The target is a bacterial DNA (cytosine-5)-methyltransferase.

Target sequence: MTALGKVLRKRPTDAEKLLWKQLRLKQIEGFKFRRQQPIDNYIVDFVCFEKRIVIEVDGGQHATQSEDDIARDTYLRRQEFKVLRFWNNEVLQNINGVLEVIRESCLSPAP

Starting nanobody, numbered sequentially along the chain: DVQLVESGGGLVNPGGSLRLSCAASGRLFGFASFGWFRQAPGKEREFVVAIDRAGRTQDAVSLEGRFTISRDNAKNTVYLQINSLRPEDTAVYYCASTYTGGRPRYDDEITYDYWGQGTLVTVSS

All structures and binding outcomes here are computed predictions, and none has been measured in an experiment.

The nanobody's F31, in CDR1, rests against target F86, E90, G97, V98 and V101, while its G102, in CDR3, only grazes the target. Would F31Y with G102A be expected to raise or lower binding?

Prediction: Lower it, most likely, and by a lot. No reliable pose emerges. A hydroxyl may suit this largely hydrophobic patch poorly, or the loop may need glycine's flexibility.

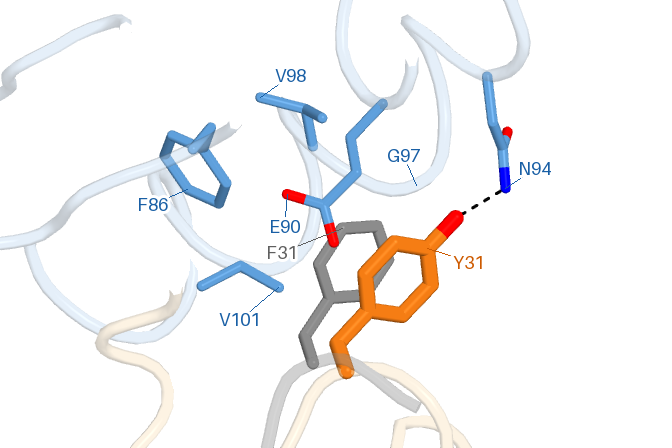
F31Y near target F86, V98 and V101, with the old side chain gray, the new one orange and target residues blue. Here and below, any dashes link polar atoms that lie close in one sampled model; the description keeps to bonds found in a majority of the models.

The next candidate changes the same two residues, along with CDR3's T100, which brushes target R77, K82 and V83. Does combining F31L, T100S and G102A help or hurt?

Prediction: Hurts. The pose is again uncertain. Leucine may fill the patch less well than a flat ring, but G102A, common to both candidates, could also be responsible.

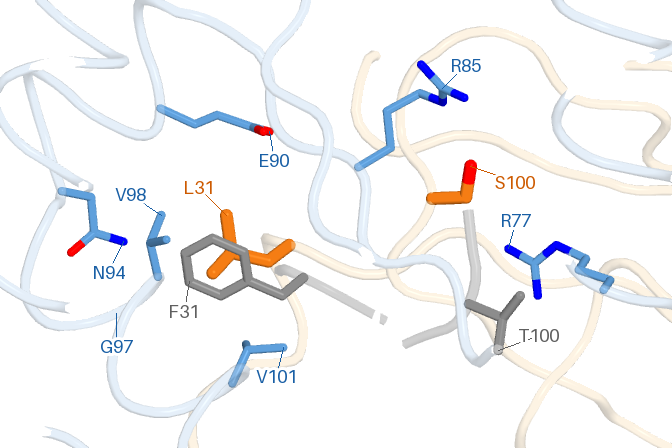
F31L and T100S with target R77, R85, V98 and V101.

In CDR1, L28 lies against target E100 and V101; in CDR2, A54 skims target Q61 and W87. What is the effect of L28T with A54D?

Prediction: Positive. T28 keeps leucine's contacts and adds packing and a hydrogen bond with target E104, while D54 hardly meets the target. The nanobody's D1 loses its backbone bond to E104, but its T98 now bonds to target R77, and its Y99 gains packing on L84 and a backbone bond to R85. Threonine's mix of methyl and hydroxyl plausibly suits this partly acidic helix. This candidate becomes the parent sequence.

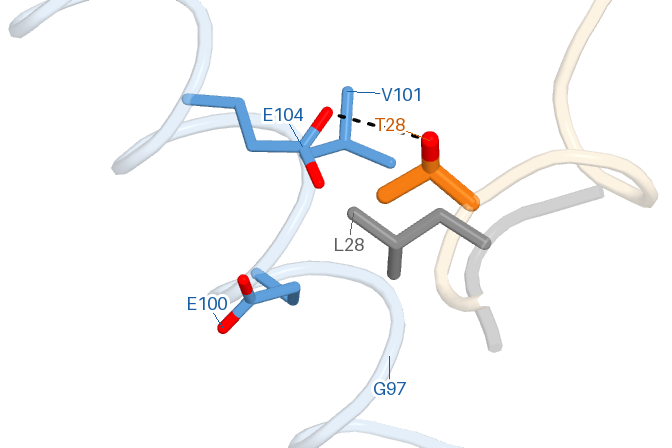
L28T beside target E100, V101 and E104.

CDR2's R53 forms a salt bridge with target E90 and a hydrogen bond to the backbone of R85. The nanobody's D54 and G102 make only glancing contact, both near target W87. Should R53T, D54F and G102L together raise or lower binding?

Prediction: Lower it sharply, with no dependable pose. Threonine lacks arginine's reach and charge, a likely cost, though the two bulkier residues may contribute.

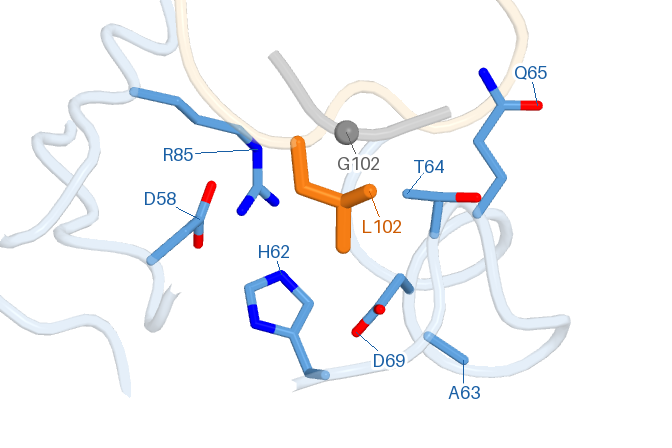
G102L among target H62, Q65, D69 and R85.

CDR1's R27 pairs with target E100, much as the nanobody's R53 pairs with E90. Does R27Y with R53N help or hurt?

Prediction: Hurts badly. Both salt bridges vanish, leaving Y27 just brushing target E104 and N53 just brushing E90. The nanobody's T28 also loses its hold on E100 and E104, although its G101 gains a backbone bond to R85. Removing two positive charges from an acidic surface is a plausible cause.

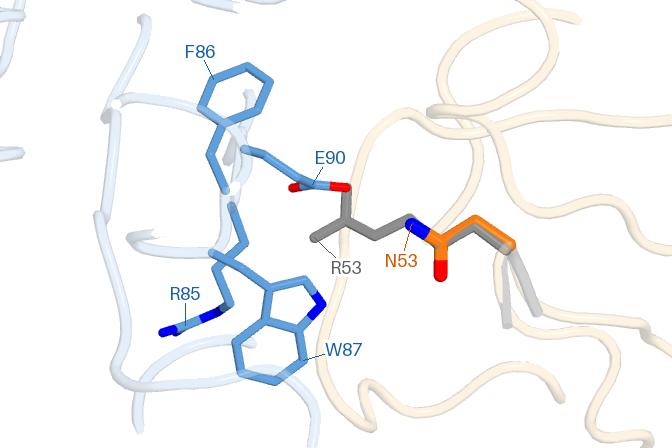
R53N near target R85, W87 and E90.

Another candidate changes R53, the partner of target E90, together with the nanobody's T100, which sits loosely by target D73, R77, V83 and R85. What effect do R53N and T100Q have?

Prediction: Strongly negative. The complex cannot be placed with confidence. R27 is intact this time, which adds to the suspicion that losing R53 is costly, although T100Q is not tested alone.

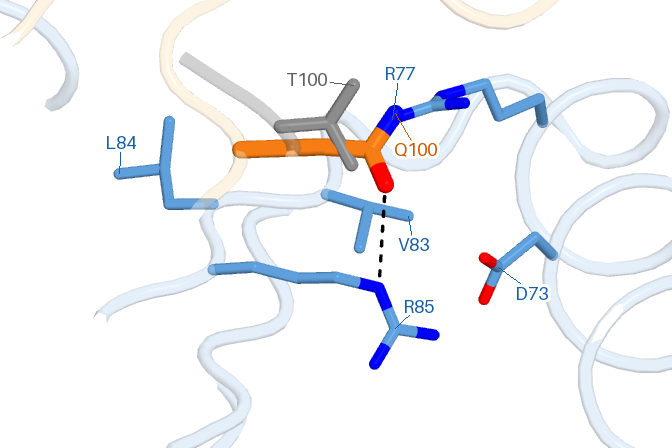
T100Q beside target D73, R77, V83 and R85.

The nanobody's D54 barely reaches target W87, and CDR3's T111 bonds to target R77 through its backbone. Would D54H with T111Y be expected to raise or lower binding?

Prediction: Lower it, most likely. H54 gains a hydrogen bond to W87, and Y111 keeps the backbone bond, packs against target D73, T74 and R77, and bonds to T74. The nanobody's T100 also gains bonds, while its Y114 loses one to target K82. These mostly added contacts do not explain the decline.

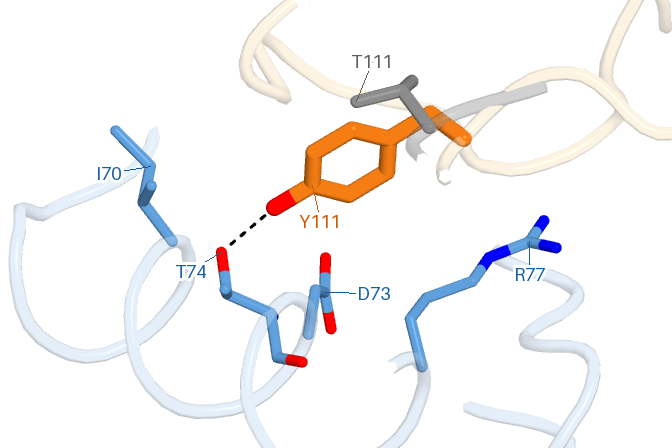
T111Y with target I70, D73, T74 and R77.

Back in CDR1, R27 makes its salt bridge to target E100, and T28 packs against E100, V101 and E104 while bonding to E104. Does R27Q with T28S help or hurt?

Prediction: Neither, so the parent sequence stays. Q27 loses the salt bridge, and S28 keeps only the hydrogen bond. This suggests that the charge at 27 is dispensable and that a small hydroxyl side chain suffices at 28.

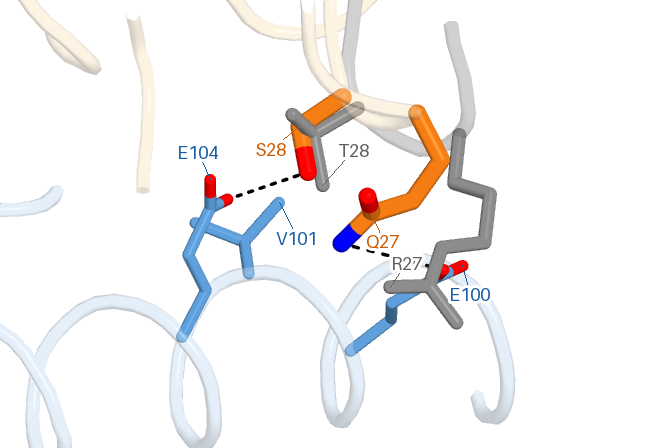
R27Q and T28S beside target E100, V101 and E104.

The nanobody's F31 covers the patch around target F86, V98 and V101, whereas CDR3's P104 only grazes target D73. What is the effect of F31H with P104D?

Prediction: Strongly negative, and no trustworthy pose results. Histidine may be too polar for the patch. Aspartate could also loosen the loop or repel D73.

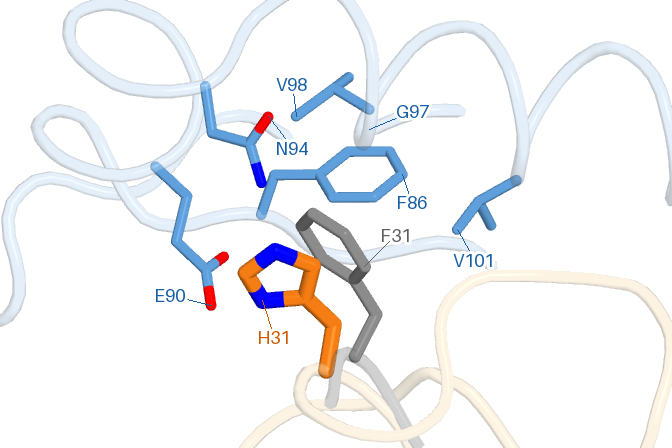
F31H, laid onto the parent's pose, near target F86, V98 and V101.

CDR3's D113 forms a salt bridge with target R77, and CDR2's R53 forms one with target E90. Are R53V and D113Y together likely to raise or lower binding?

Prediction: Lower it considerably. The pose is unresolved. Neither replacement carries a charge, so the loss of two complementary pairs is a reasonable explanation.

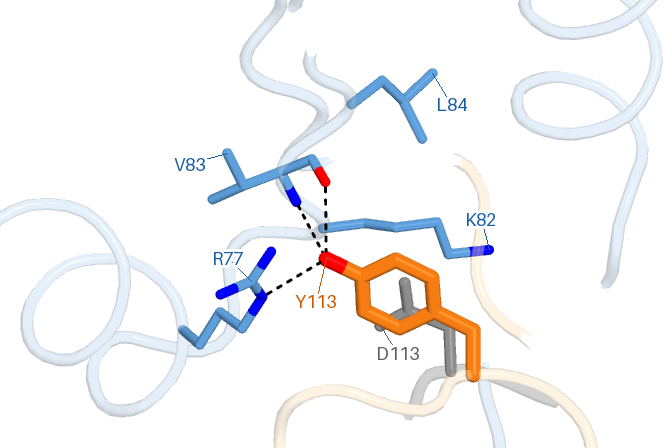
D113Y near target R77, K82, V83 and L84.

CDR3's I110 leans on target R77 and R78, and CDR1's R27 pairs with target E100. Does R27H with I110W help or hurt?

Prediction: Hurts greatly. Neither new residue keeps a stable contact. The nanobody's T28 lets go of target E104 and its T98 of R77, while its D1 comes close to the like-charged E104. Despite new contacts with target K82 and V83, this suggests an unfavorable shift, perhaps because tryptophan is too bulky to take isoleucine's place.

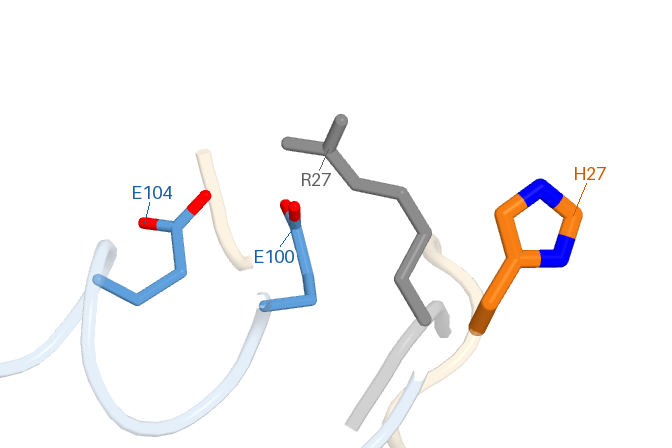
R27H near target E100 and E104.

The nanobody's Y114, in CDR3, bonds to target K82, its T100 lightly touches the strand bearing V83 and R85, and its R27 pairs with E100. What effect do R27H, T100P and Y114F have together?

Prediction: Strongly negative. P100 gains a backbone bond to target R85, and the nanobody's R53 packs on W87. However, H27 makes no lasting contact, F114 merely skims target S108, and the nanobody's T28 loses packing and its T98 the bond to R77. The missing tyrosine hydroxyl may matter, as may a ring at 27, which has accompanied lost T28 contacts each time.

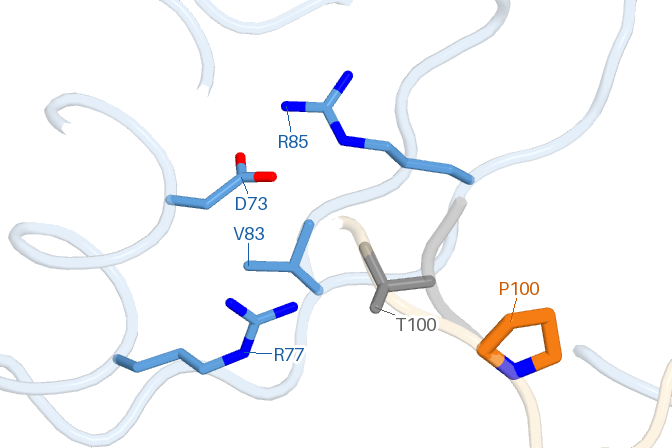
T100P beside target D73, R77, V83 and R85.

The nanobody's T28 holds target E104, its T98 in CDR3 bonds to target R77, and its T100 makes little contact. Would T28Q, T98E and T100H be expected to raise or lower binding?

Prediction: Lower it markedly, with no convincing pose. Glutamine may be too long for position 28, and glutamate may not fit at 98 even with an arginine nearby. The three effects cannot be separated.

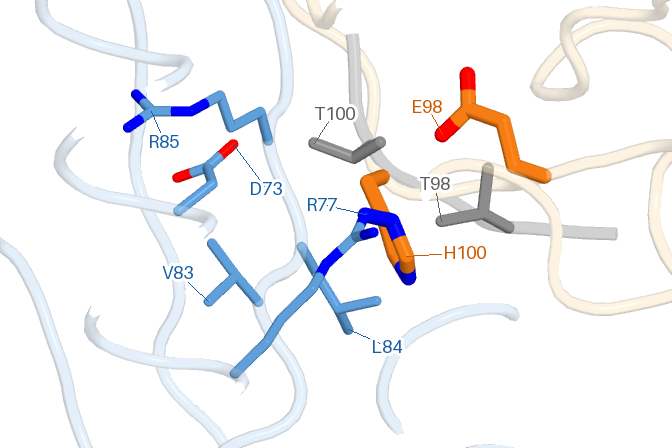
T98E and T100H near target D73, R77, V83 and R85.

CDR3's Y99 packs against target L84 and V101, bonds to E104, and pairs backbone to backbone with R85. The nanobody's D113 pairs with target R77. Does Y99N with D113I help or hurt?

Prediction: Hurts severely. No pose is well supported. Asparagine probably cannot span strand and helix as tyrosine does, and isoleucine cannot form a salt bridge.

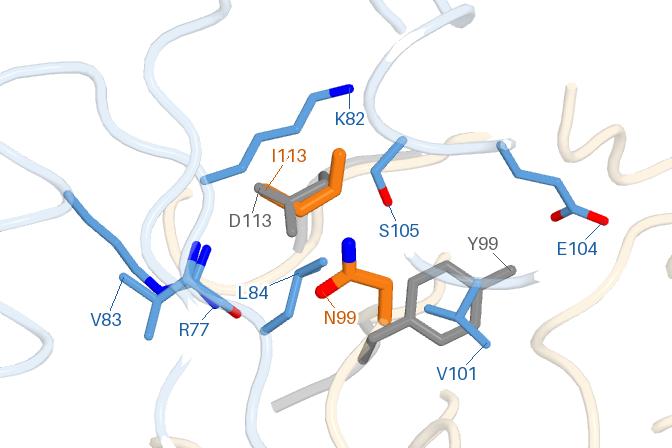
Y99N and D113I, laid onto the parent's pose, with target R77, K82, L84, V101 and E104.

The nanobody's Y99 both packs on the target and bonds to its E104, while R53 engages target E90 and R85. What is the effect of R53Y with Y99F?

Prediction: Strongly negative, again without a reliable pose. Phenylalanine lacks the hydroxyl that presumably reaches E104. Yet every candidate lacking R53 has fared poorly, so the hydroxyl's own worth remains unclear.

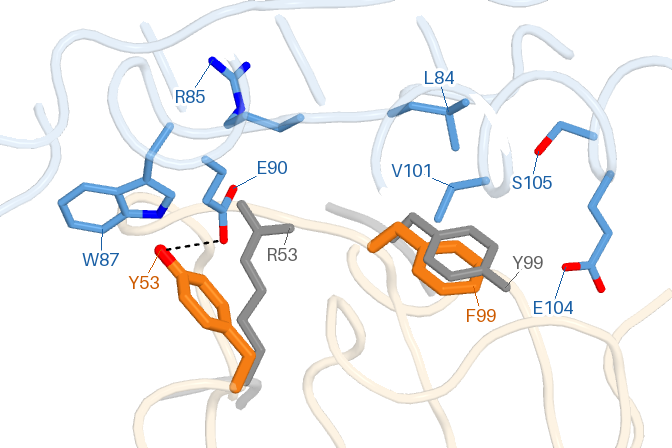
R53Y and Y99F with target L84, R85, E90, V101 and E104.

In CDR3, T98 bonds to target R77, and T100 sits loosely by target D73, R77, V83 and R85. Should T98V with T100Y raise or lower binding?

Prediction: Raise it, most likely. V98 gives up the bond and the nanobody's D113 loses its salt bridge, but Y100 packs against target D73, R77 and R85 and bonds to Q65, D73 and R85. The nanobody's G101 also gains a backbone bond to R85. Tyrosine may fill a polar gap, though valine could share the credit. This becomes the parent sequence.

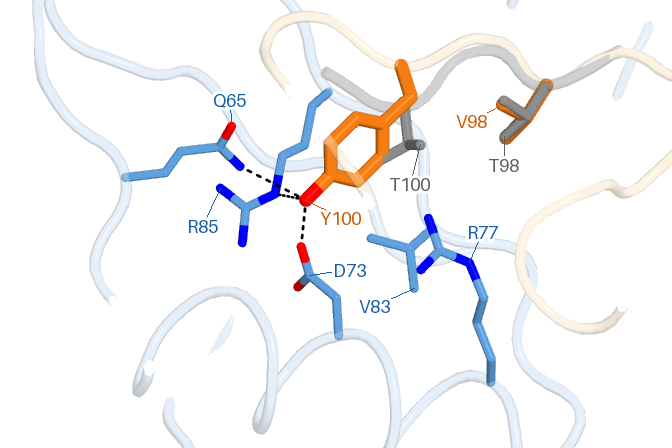
T98V and T100Y among target Q65, D73, R77 and R85.

The nanobody's Y100 now engages target Q65, D73, R77 and R85, its G101 pairs with the R85 backbone, and its Y106, also in CDR3, has no stable target contact. Does combining Y100T, G101A and Y106F help or hurt?

Prediction: Helps. T100 returns to light contact, F106 stays clear of the target, and the nanobody's R53 loses its bond to the R85 backbone. A101 keeps the backbone pairing and adds packing on target R85, F86 and W87. Its methyl group may fill a small space and steady the loop, though it is not tested alone. Tyrosine at 100 appears unnecessary here, and all three changes are kept.

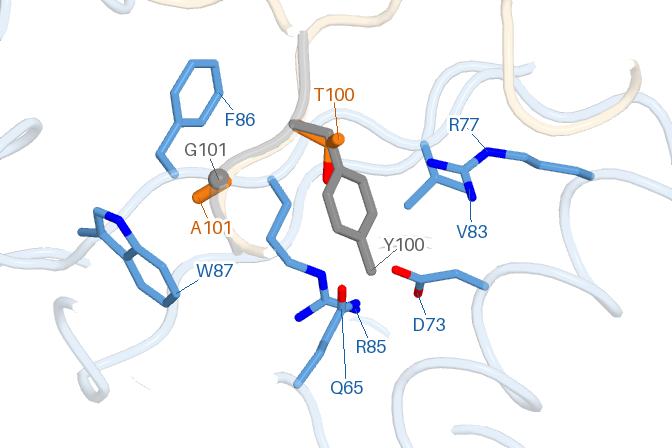
Y100T and G101A with target R77, R85, F86 and W87.

This last candidate is the best overall. It differs from the start by L28T, A54D, T98V, G101A and Y106F, and is predicted to bind far better, with a confidently modelled interface.

Final sequence: DVQLVESGGGLVNPGGSLRLSCAASGRTFGFASFGWFRQAPGKEREFVVAIDRDGRTQDAVSLEGRFTISRDNAKNTVYLQINSLRPEDTAVYYCASVYTAGRPRFDDEITYDYWGQGTLVTVSS

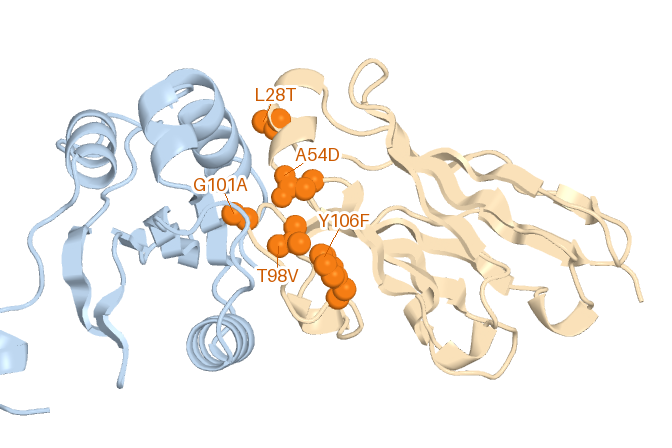
The final complex, with the target pale blue, the nanobody pale orange and side chains that differ from the start as orange spheres.

For this target, the predictions favor a nanobody that covers the strand from K82 to W87 and the neighboring helix from G97 to E104. They favor phenylalanine at nanobody position 31 for the hydrophobic patch, arginine at 53 for target E90, and tyrosine at 99 to link strand and helix. Position 28 suits a small hydroxyl side chain facing target E104, and 101 suits alanine, with its backbone paired to target R85. Valine fits at 98, and 100 accepts threonine or tyrosine. At the edge, the nanobody's I110 rests on target R77 and R78, and its D113 and Y114 meet K82.

The predictions argue against replacing the nanobody's F31, R53 or Y99, enlarging G102, putting rings at 27, 110 or 111, or making 113 hydrophobic. Each warning comes from combined changes, so the blame on any one residue is an inference. Extra contacts alone do not guarantee better predicted binding.